# Reading an antibody interface on an exo-alpha-sialidase

The surface covered by this antibody Fv, on an exo-alpha-sialidase from Actinomycetota, consisted mostly of loops with a short stretch of strand. It mixed arginines and aspartates with aromatic side chains. All structures and binding effects described here were computed, not measured at the bench.

Target: MVPEPPVLSLPRLVAAASSGSTVVAVLALRPPLAVSHDAGLTWRESGRGLPAGRAVAIADDDPDTILYAARNRLYLSRDGGRFWQAVAVELPEIEAVALIG

Starting design: VH: EVQLQESGPSLVKPSQTLSLTCSVTGDSVTSGLWSWIRKFPGNKLEYMGYITSRGSTYYHPSLKSRISITRDTSKNQYYLQLNSVTTEDTATYYCASGIGDVWGAGTTVTVSS VL: DIVLTQSPATLSVTPGDSVSLSCRASQSVDMLLHWYQQKSHESPRLLIKYADSLESGIPSRFSGSGSGTDFTLSINSVETEDFGMYFCQQTFKDPPTFGGGTKLEIK

Here is the predicted structure of the unmutated complex.
């Protein structure tokens, strides 16, 4: 059997970010995020309950700190994508984000 | 399976420091997020704070001046310290994984002279 | 702080009845609203995460709905093991907060 390319295990990939062996992918699906802690070998779902978004960033010096932008709101995780909370600011629709360490 | 168990004194005098231990089995305190939550008489729940996988902490603003959450990764335990307690701190204290995914059995602490 | 108001404070029902418990938030919490059950002499148990996602091992007679400010926990055909306290919790904005609870008791 010829295995499918690894990208096909991440349907509807919109964006991705990495820090060390942690990779976060934004999907055009629900739940909208997938996280790997082994450089893309295995993945778990993340962000159940969050809206679909287009951008994600991981802190360069802290792979547990992840910022996710969905429409007009930012969401923050401090534990590698297991728990998310809203940042208290509503903005115009967000196209990109970055974390400056 | 994750299991959590609180331990510590059941009676603390006003102005003293309340210290509790949460012993965790089935997962590492260096993985995920670990919380302290308390339930007052009358069924009011309060989220006190948490410690992250990297050891960063979050504290409820009303407790920030007197709360500390720490851990000992070699013992797989994390701790609550609440300074300068009053009778209003009488509650059942729970440790919990994540946002409240799994809770410990709870330990009732009475603050009384 | 975001205030969660649960109603009714007490529901008295006969086993087999279907019930709905309400949780209203003082401002939108999107879908970052969770439901817990606490029976007498037990620790809270997570039932529903993110408004409508039933946790593993929780009976399918439990369901959740809502978003924004108005949320409902529904129990289809209450069983005797379901009596106890039910709490909602938001994790949208720090500090996370809980509702005051609804007591489900036998009529």
């Amino acid at each position: 059997m010829v295995p499918e390319p690894p990208v096909l295990s991440l349907p509807r990939l919109v964006a991705a970010a990495s820090s060390g062996s942690t990779v976060v992918a934004v999907l055009a699906l629900r739940p909208p995020l997938a996280v790997s802690h082994d450089a893309g070998l295995t993945w778990r779902e993340s962000g159940r309950g969050l809206p679909a978004g287009r951008a994600v960033a991981i802190a360069d010096d802290d792979p547990d700190t992840i910022l996710y932008a969905a429409r007009n709101r930012l969401y923050l995780s401090r534990d590698g994508g297991r728990f998310w909370q809203a940042v208290a600011v509503e903005l115009p629709e967000i196209e990109a984000v970055a974390l400056i360490g | 399976e994750v299991q959590l168990q609180e331990s510590g004194p059941s009676l603390v005098k006003p102005s003293q420091t309340l210290s509790l231990t949460c012993s965790v089995t089935g997962d590492s305190v260096t993985s995920g997020l670990w919380s302290w939550i308390r339930k007052f008489p009358g069924n009011k729940l309060e989220y006190m704070g948490y410690i992250t996988s990297r050891g960063s902490t979050y504290y409820h603003p009303s407790l920030k001046s007197r709360i500390s959450i720490t851990r000992d990764t070699s013992k797989n335990q994390y701790y609550l310290q609440l300074n300068s307690v009053t009778t209003e701190d009488t509650a059942t204290y729970y440790c919990a994984s994540g946002i409240g995914d799994v809770w410990g059995a709870g330990t009732t602490v009475t603050v009384s002279s | 702080d975001i205030v969660l108001t649960q109603s009714p404070a007490t529901l008295s029902v006969t086993p087999g009845d279907s019930v709905s418990l309400s949780c209203r938030a003082s401002q939108s919490v999107d879908m970052l609203l969770h439901w817990y059950q606490q029976k007498s002499h037990e620790s809270p148990r997570l039932l529903i995460k993110y408004a409508d996602s039933l946790e593993s091992g929780i009976p399918s007679r439990f369901s959740g709905s809502g978003s924004g400010t108005d949320f409902t926990l529904s129990i289809n055909s209450v069983e005797t093991e379901d009596f106890g306290m039910y709490f909602c919790q938001q994790t949208f904005k720090d500090p996370p907060t809980f509702g005051g609870g609804t007591k489900l008791e036998i009529k």

Numbering runs sequentially along each chain. Binder residues are marked VH or VL.

## Variant 1: VH L33I, VL L32M, VL F92G

With these edits, the binder was predicted to be looser than the starting design, the best design so far. VH L33 had rested against target D79 and F83, and VL L32 against target L50. VL F92 had lain against target R73 and A86, sharing a backbone hydrogen bond with the latter. The variant could not be placed reliably, so its contacts could not explain the result.

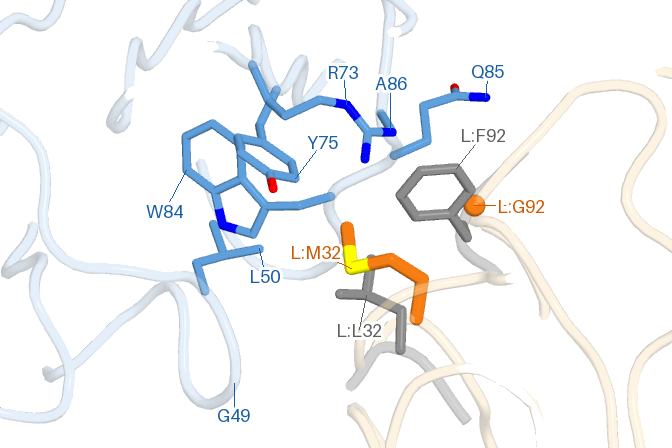
VL L32M and F92G near target L50, R73 and A86, with old side chains gray, new ones orange and target residues blue. In every panel, a dashed line is a polar contact in that particular model; the discussion ignores those that don't recur across predictions.

## Variant 2: VH G98S

Carrying VH G98S, the binder was predicted to attach more firmly. This CDR-H3 glycine had made no lasting contact, whereas serine hydrogen-bonded to target D79 and nestled against D79 and F83. A small hydroxyl donor probably suited the carboxylate. Elsewhere, VH D101 gained a salt bridge to target R82. The edit was kept.

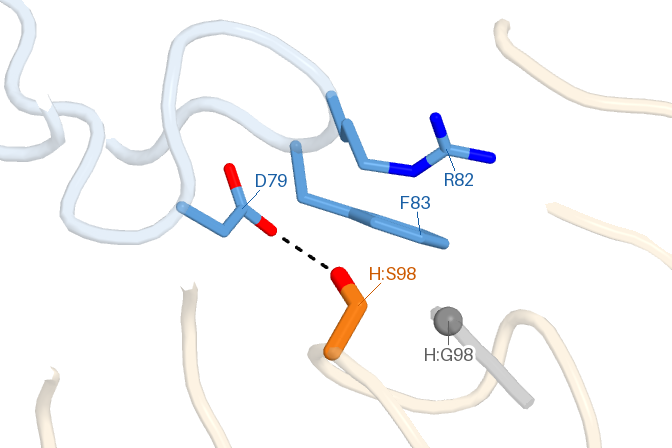
VH G98S beside target D79, R82 and F83.

## Variant 3: VH S31K, VL D30E, VL D94N

Incorporating these edits was predicted to boost affinity, and all were carried forward. In CDR-L1, VL E30 retained the hydrogen bond to target Y75 and added a salt bridge to R73, plausibly through its longer reach. VH 31 still only grazed target D64, and VL 94 still hydrogen-bonded to target Q85. The salt bridge was a tempting explanation, but was not tested alone.

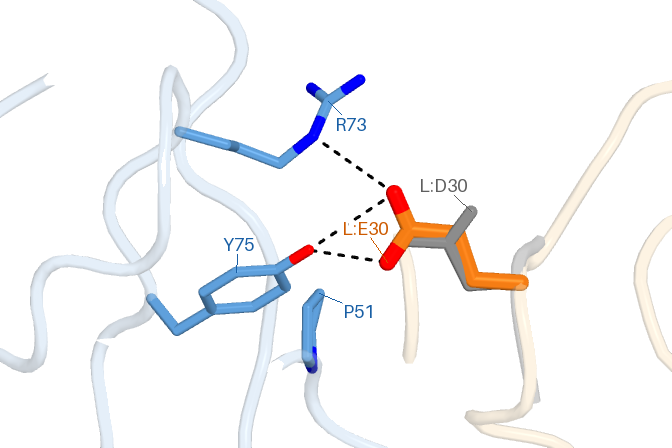
VL D30E beside target R73 and Y75.

## Variant 4: VL Y50H, VL S53T

This CDR-L2 pair was predicted to bind more loosely than the best design so far. VL Y50 had covered target G47, R48 and G49 and hydrogen-bonded to the R82 backbone. Histidine instead met target F83 and the W84 backbone. VL T53 only brushed target E45 and R48, where serine had sat against R48. Reduced coverage of that loop may have been the cost.

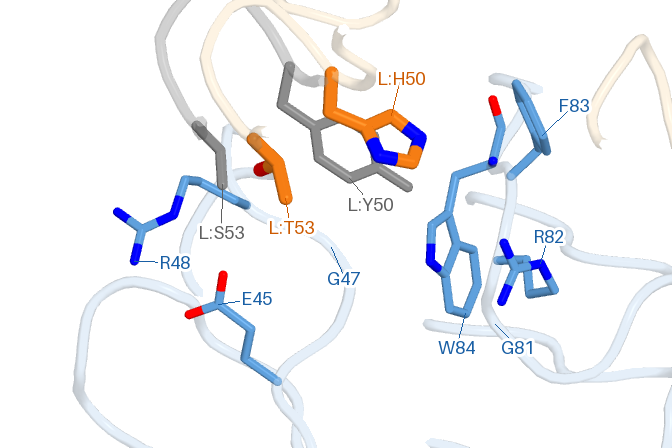
VL Y50H and S53T near target G47, R48, F83 and W84.

## Variant 5: VH S98G, VL T91N, VL N94D

Carrying these edits, the binder was expected to attach less firmly. VH G98 surrendered the hydrogen bond to target D79 and the contact with F83. VL 91, in CDR-L3, lost target F83 and its hydrogen bond to the W84 backbone, while VL D94 kept the bond to target Q85. Given variant 2, removing the serine probably contributed.

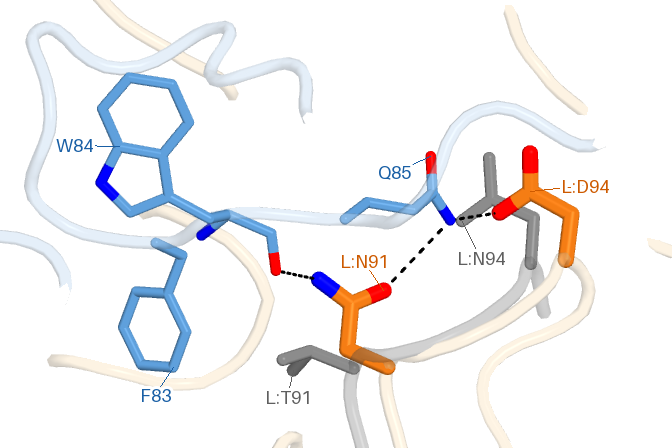
VL T91N and N94D near target F83, W84 and Q85.

## Variant 6: VH R54I, VL Y50F, VL N94S

Incorporating these edits left predicted affinity about level, and they were not kept. In CDR-H2, VH I54 still touched target D62 but lost arginine's salt bridges to D61 and D62. VL F50, lacking the hydroxyl, lost the target R82 backbone bond and lay against G49 and W84. VL S94 still bonded to target Q85. The lost interactions were perhaps dispensable, or offset.

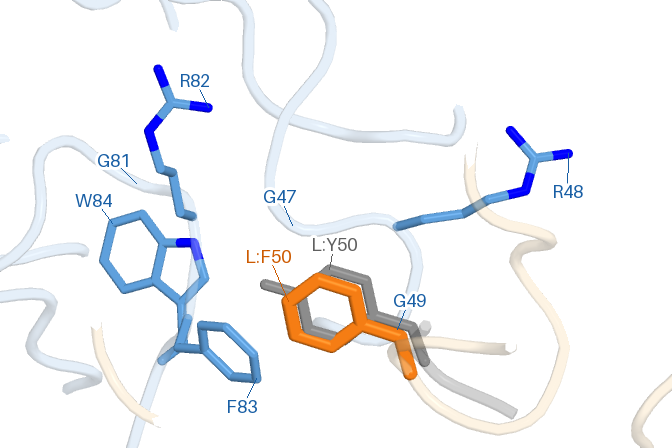
VL Y50F among target G47, R48, G49, R82 and W84.

## Variant 7: VH K31R, VH L33E, VH G100V

This combination was modelled as looser than the best design so far. VH R31 gained a salt bridge to target D64, and VH V100 lost glycine's faint touch on target F83. In CDR-H1, VH L33 had leaned on target R78 and D79. Glutamate paired with R78 but also put negative charge beside D79, a repulsion that may have outweighed the new bridges.

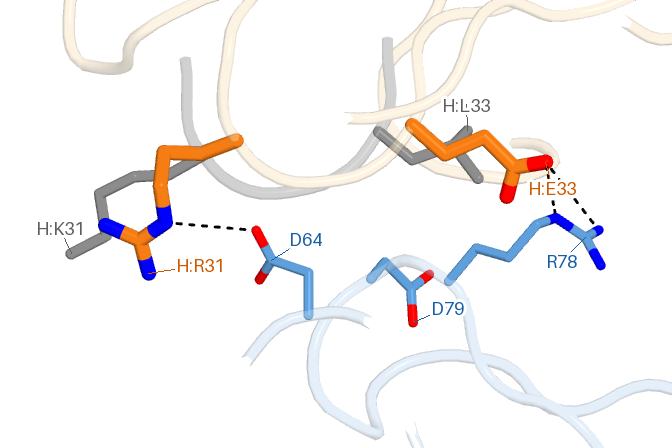
VH L33E and K31R near target D64, R78 and D79.

## Variant 8: VH D101E, VL Y50E

Carrying these edits, the binder was predicted to attach far more firmly, and both were kept. VH E101 preserved the salt bridge to target R82. VL E50 stayed against target G47 and G49, trading tyrosine's R82 backbone bond for hydrogen bonds to the R48 and G49 backbone. A carboxylate can accept bonds from a loop's exposed amides, which may explain the gain, though neither edit was isolated.

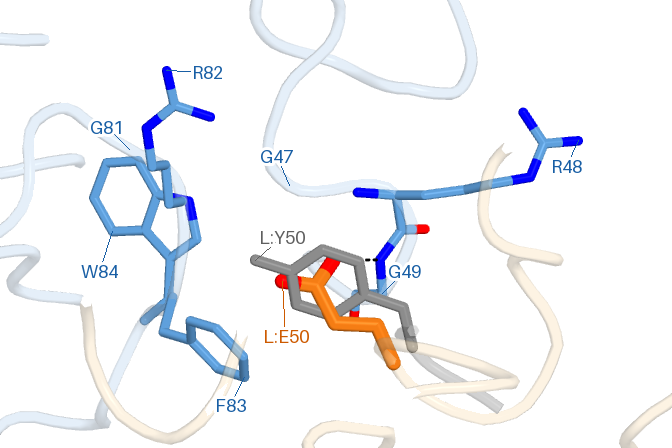
VL Y50E beside target G47, R48, G49 and R82.

## Variant 9: VH I99W, VL L32Y

Incorporating these larger aromatics was predicted to reduce affinity sharply. VH W99 kept isoleucine's contact with target F83 and added Q85. VL Y32 kept leucine's contacts with target L50, Y75 and W84 but lost Q85. VH S98, VL E30 and VL E50 also lost some packing, suggesting that the added bulk disturbed the surrounding fit.

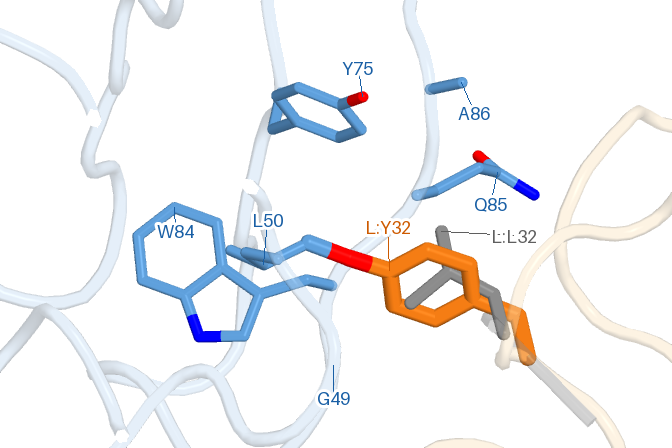
VL L32Y among target L50, Y75, W84 and Q85.

## Variant 10: VH K31S, VH I99P, VL E50Y

Here the binder was predicted to be looser than the best design so far. VH 31 remained at the fringe of target D64, and VH P99 still met target F83. VL Y50 regained the target R82 backbone bond but gave up those to R48 and G49. That supported a role for glutamate, although proline may also have constrained CDR-H3.

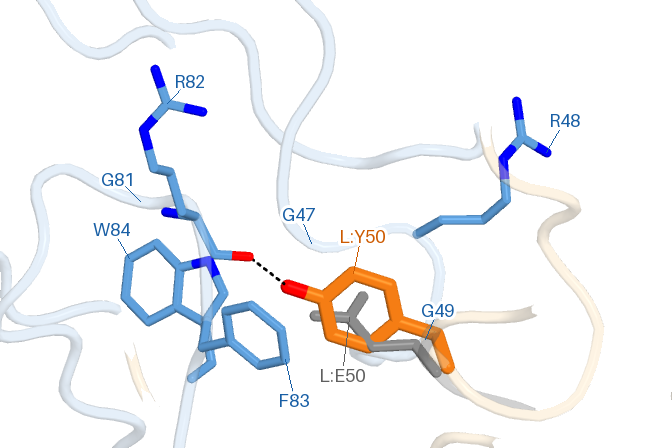
VL E50Y beside target G47, R48, G49 and R82.

## Variant 11: VL S53Q

Carrying VL S53Q, the binder was expected to attach with about equal firmness. Glutamine lay against target R48 as serine had, and its longer polar side chain found no new partner. Serine stayed.

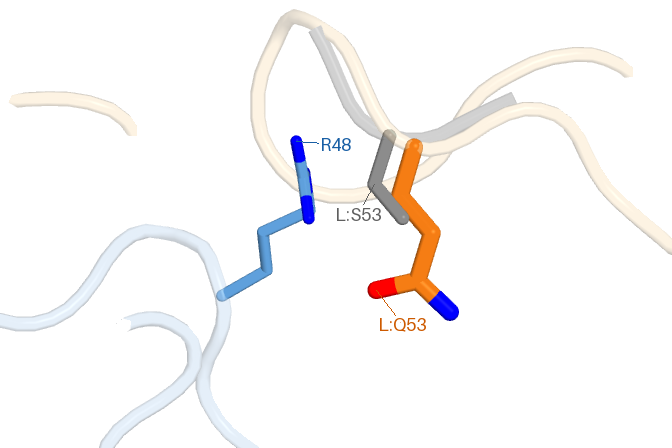
VL S53Q beside target R48.

## Variant 12: VH Y50W, VL S53Q

Incorporating this pair barely altered predicted affinity, and neither edit was kept. In CDR-H2, VH W50 rested against target R78 as tyrosine had, and VL Q53 again met target R48. Either aromatic ring apparently offered the arginine an adequate surface.

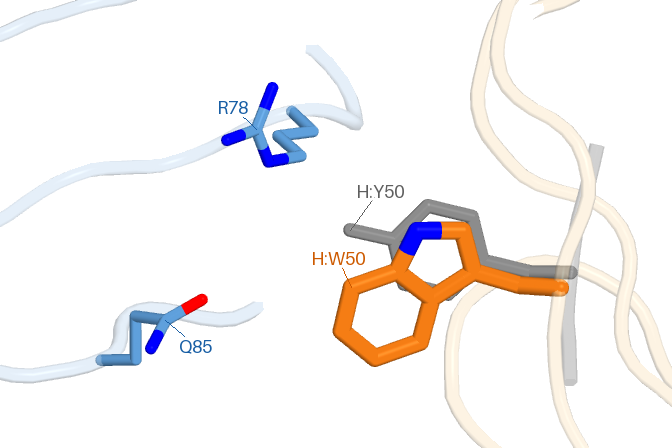
VH Y50W near target R78 and Q85.

## Variant 13: VL L32G

With VL L32G, the binder was predicted to be far looser than the best design so far. This CDR-L1 leucine had sat among target L50, Y75, W84 and Q85, and glycine held none of them. VL T91 also lost its bond to the target W84 backbone. As a lone edit, this was good evidence that the largely hydrophobic patch needed filling.

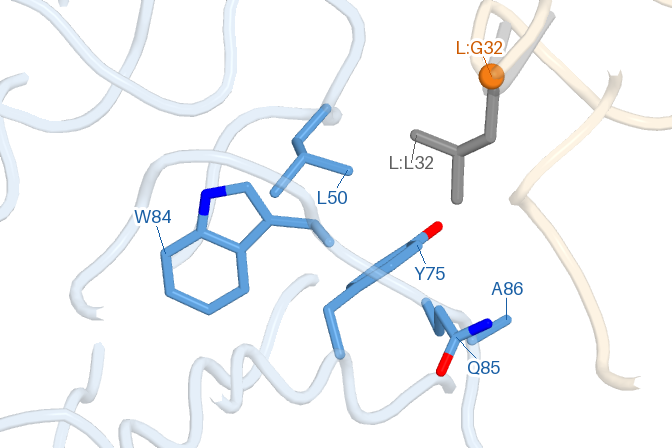
VL L32G among target L50, Y75, W84 and Q85.

## Variant 14: VH K31S, VH S98G, VL E50Y

Carrying these reversions, the binder was predicted to attach far less firmly. VH 31 stayed marginal near target D64, and VH G98 lost the target D79 hydrogen bond and F83 contact. VL Y50 exchanged the target R48 and G49 backbone bonds for one to W84. Losing polar anchors on both chains plausibly explained the large drop.

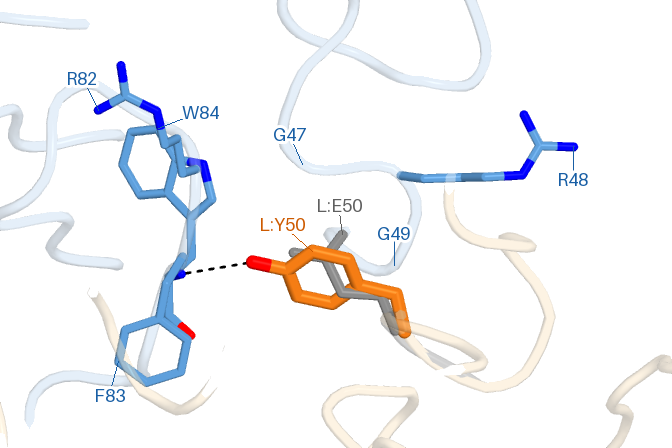
VL E50Y near target R48, G49 and W84.

## Variant 15: VH T52N, VL D52G, VL T91N

Incorporating these edits made little difference to predicted affinity, and they were dropped. VH N52 lost a glancing contact with target R78, and VL G52 lost the salt bridge to target R30. VL N91 hydrogen-bonded to target Q85 in place of the W84 backbone. The R30 bridge thus seemed inessential, and asparagine tolerable at VL 91.

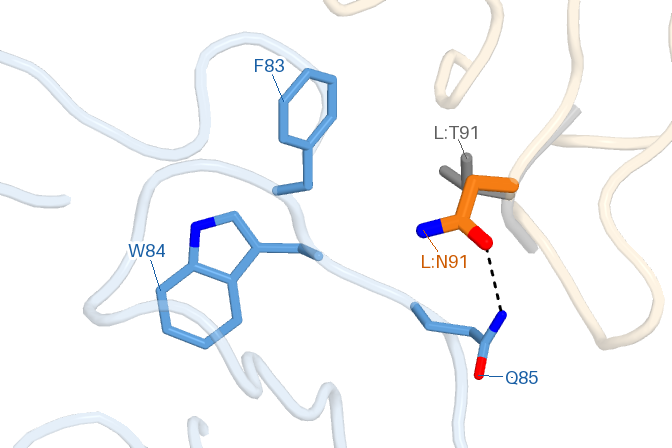
VL T91N near target F83, W84 and Q85.

## Variant 16: VH L33I, VL T91D

This pair was predicted to bind far more loosely than the best design so far. VH L33 had leaned on target R78 and D79, and VL T91 had bonded to the target W84 backbone. No trustworthy placement emerged, leaving the cause uncertain. Variant 1 shared both VH L33I and this difficulty, casting suspicion on the branched isoleucine, though a charge at VL 91 could also have hurt.

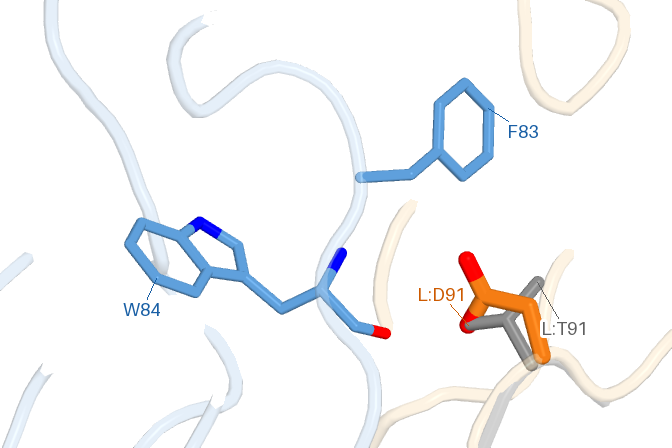
VL T91D near target F83 and W84, with the variant laid onto the earlier design's pose.

## What this target wants

The overall best was variant 8, carrying VH S31K, G98S and D101E with VL D30E, Y50E and D94N. It had a confidently modelled interface and was predicted to bind far better than the start.

Final design: VH: EVQLQESGPSLVKPSQTLSLTCSVTGDSVTKGLWSWIRKFPGNKLEYMGYITSRGSTYYHPSLKSRISITRDTSKNQYYLQLNSVTTEDTATYYCASSIGEVWGAGTTVTVSS VL: DIVLTQSPATLSVTPGDSVSLSCRASQSVEMLLHWYQQKSHESPRLLIKEADSLESGIPSRFSGSGSGTDFTLSINSVETEDFGMYFCQQTFKNPPTFGGGTKLEIK

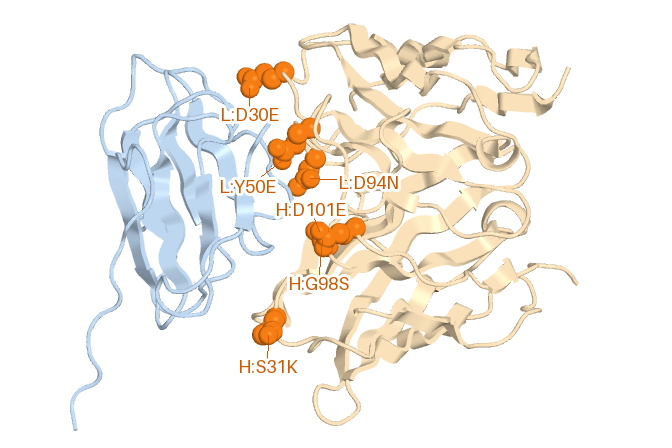
The final complex, with the target pale blue, the binder pale orange and side chains that differ from the start as orange spheres.

The predictions most clearly favored leucine at VL 32, filling the patch around target L50, Y75 and W84, and serine at VH 98, bonding to target D79. On evidence from combined edits, they also favored glutamate at VL 50 for the target R48 and G49 backbone, at VL 30 for target R73, and at VH 101 for target R82. Hydrophobic contacts from VH L33, VH I99 and VL F92 remained, while VH 50 accepted tyrosine or tryptophan and VL 53 serine or glutamine.

The predictions argued against glycine at VL 32 or VH 98. More tentatively, they disfavored enlarging VL 32 and VH 99 together, isoleucine or glutamate at VH 33, and aspartate at VL 91. Salt bridges alone were a poor guide: close packing and well-placed hydrogen bonds appeared to matter more.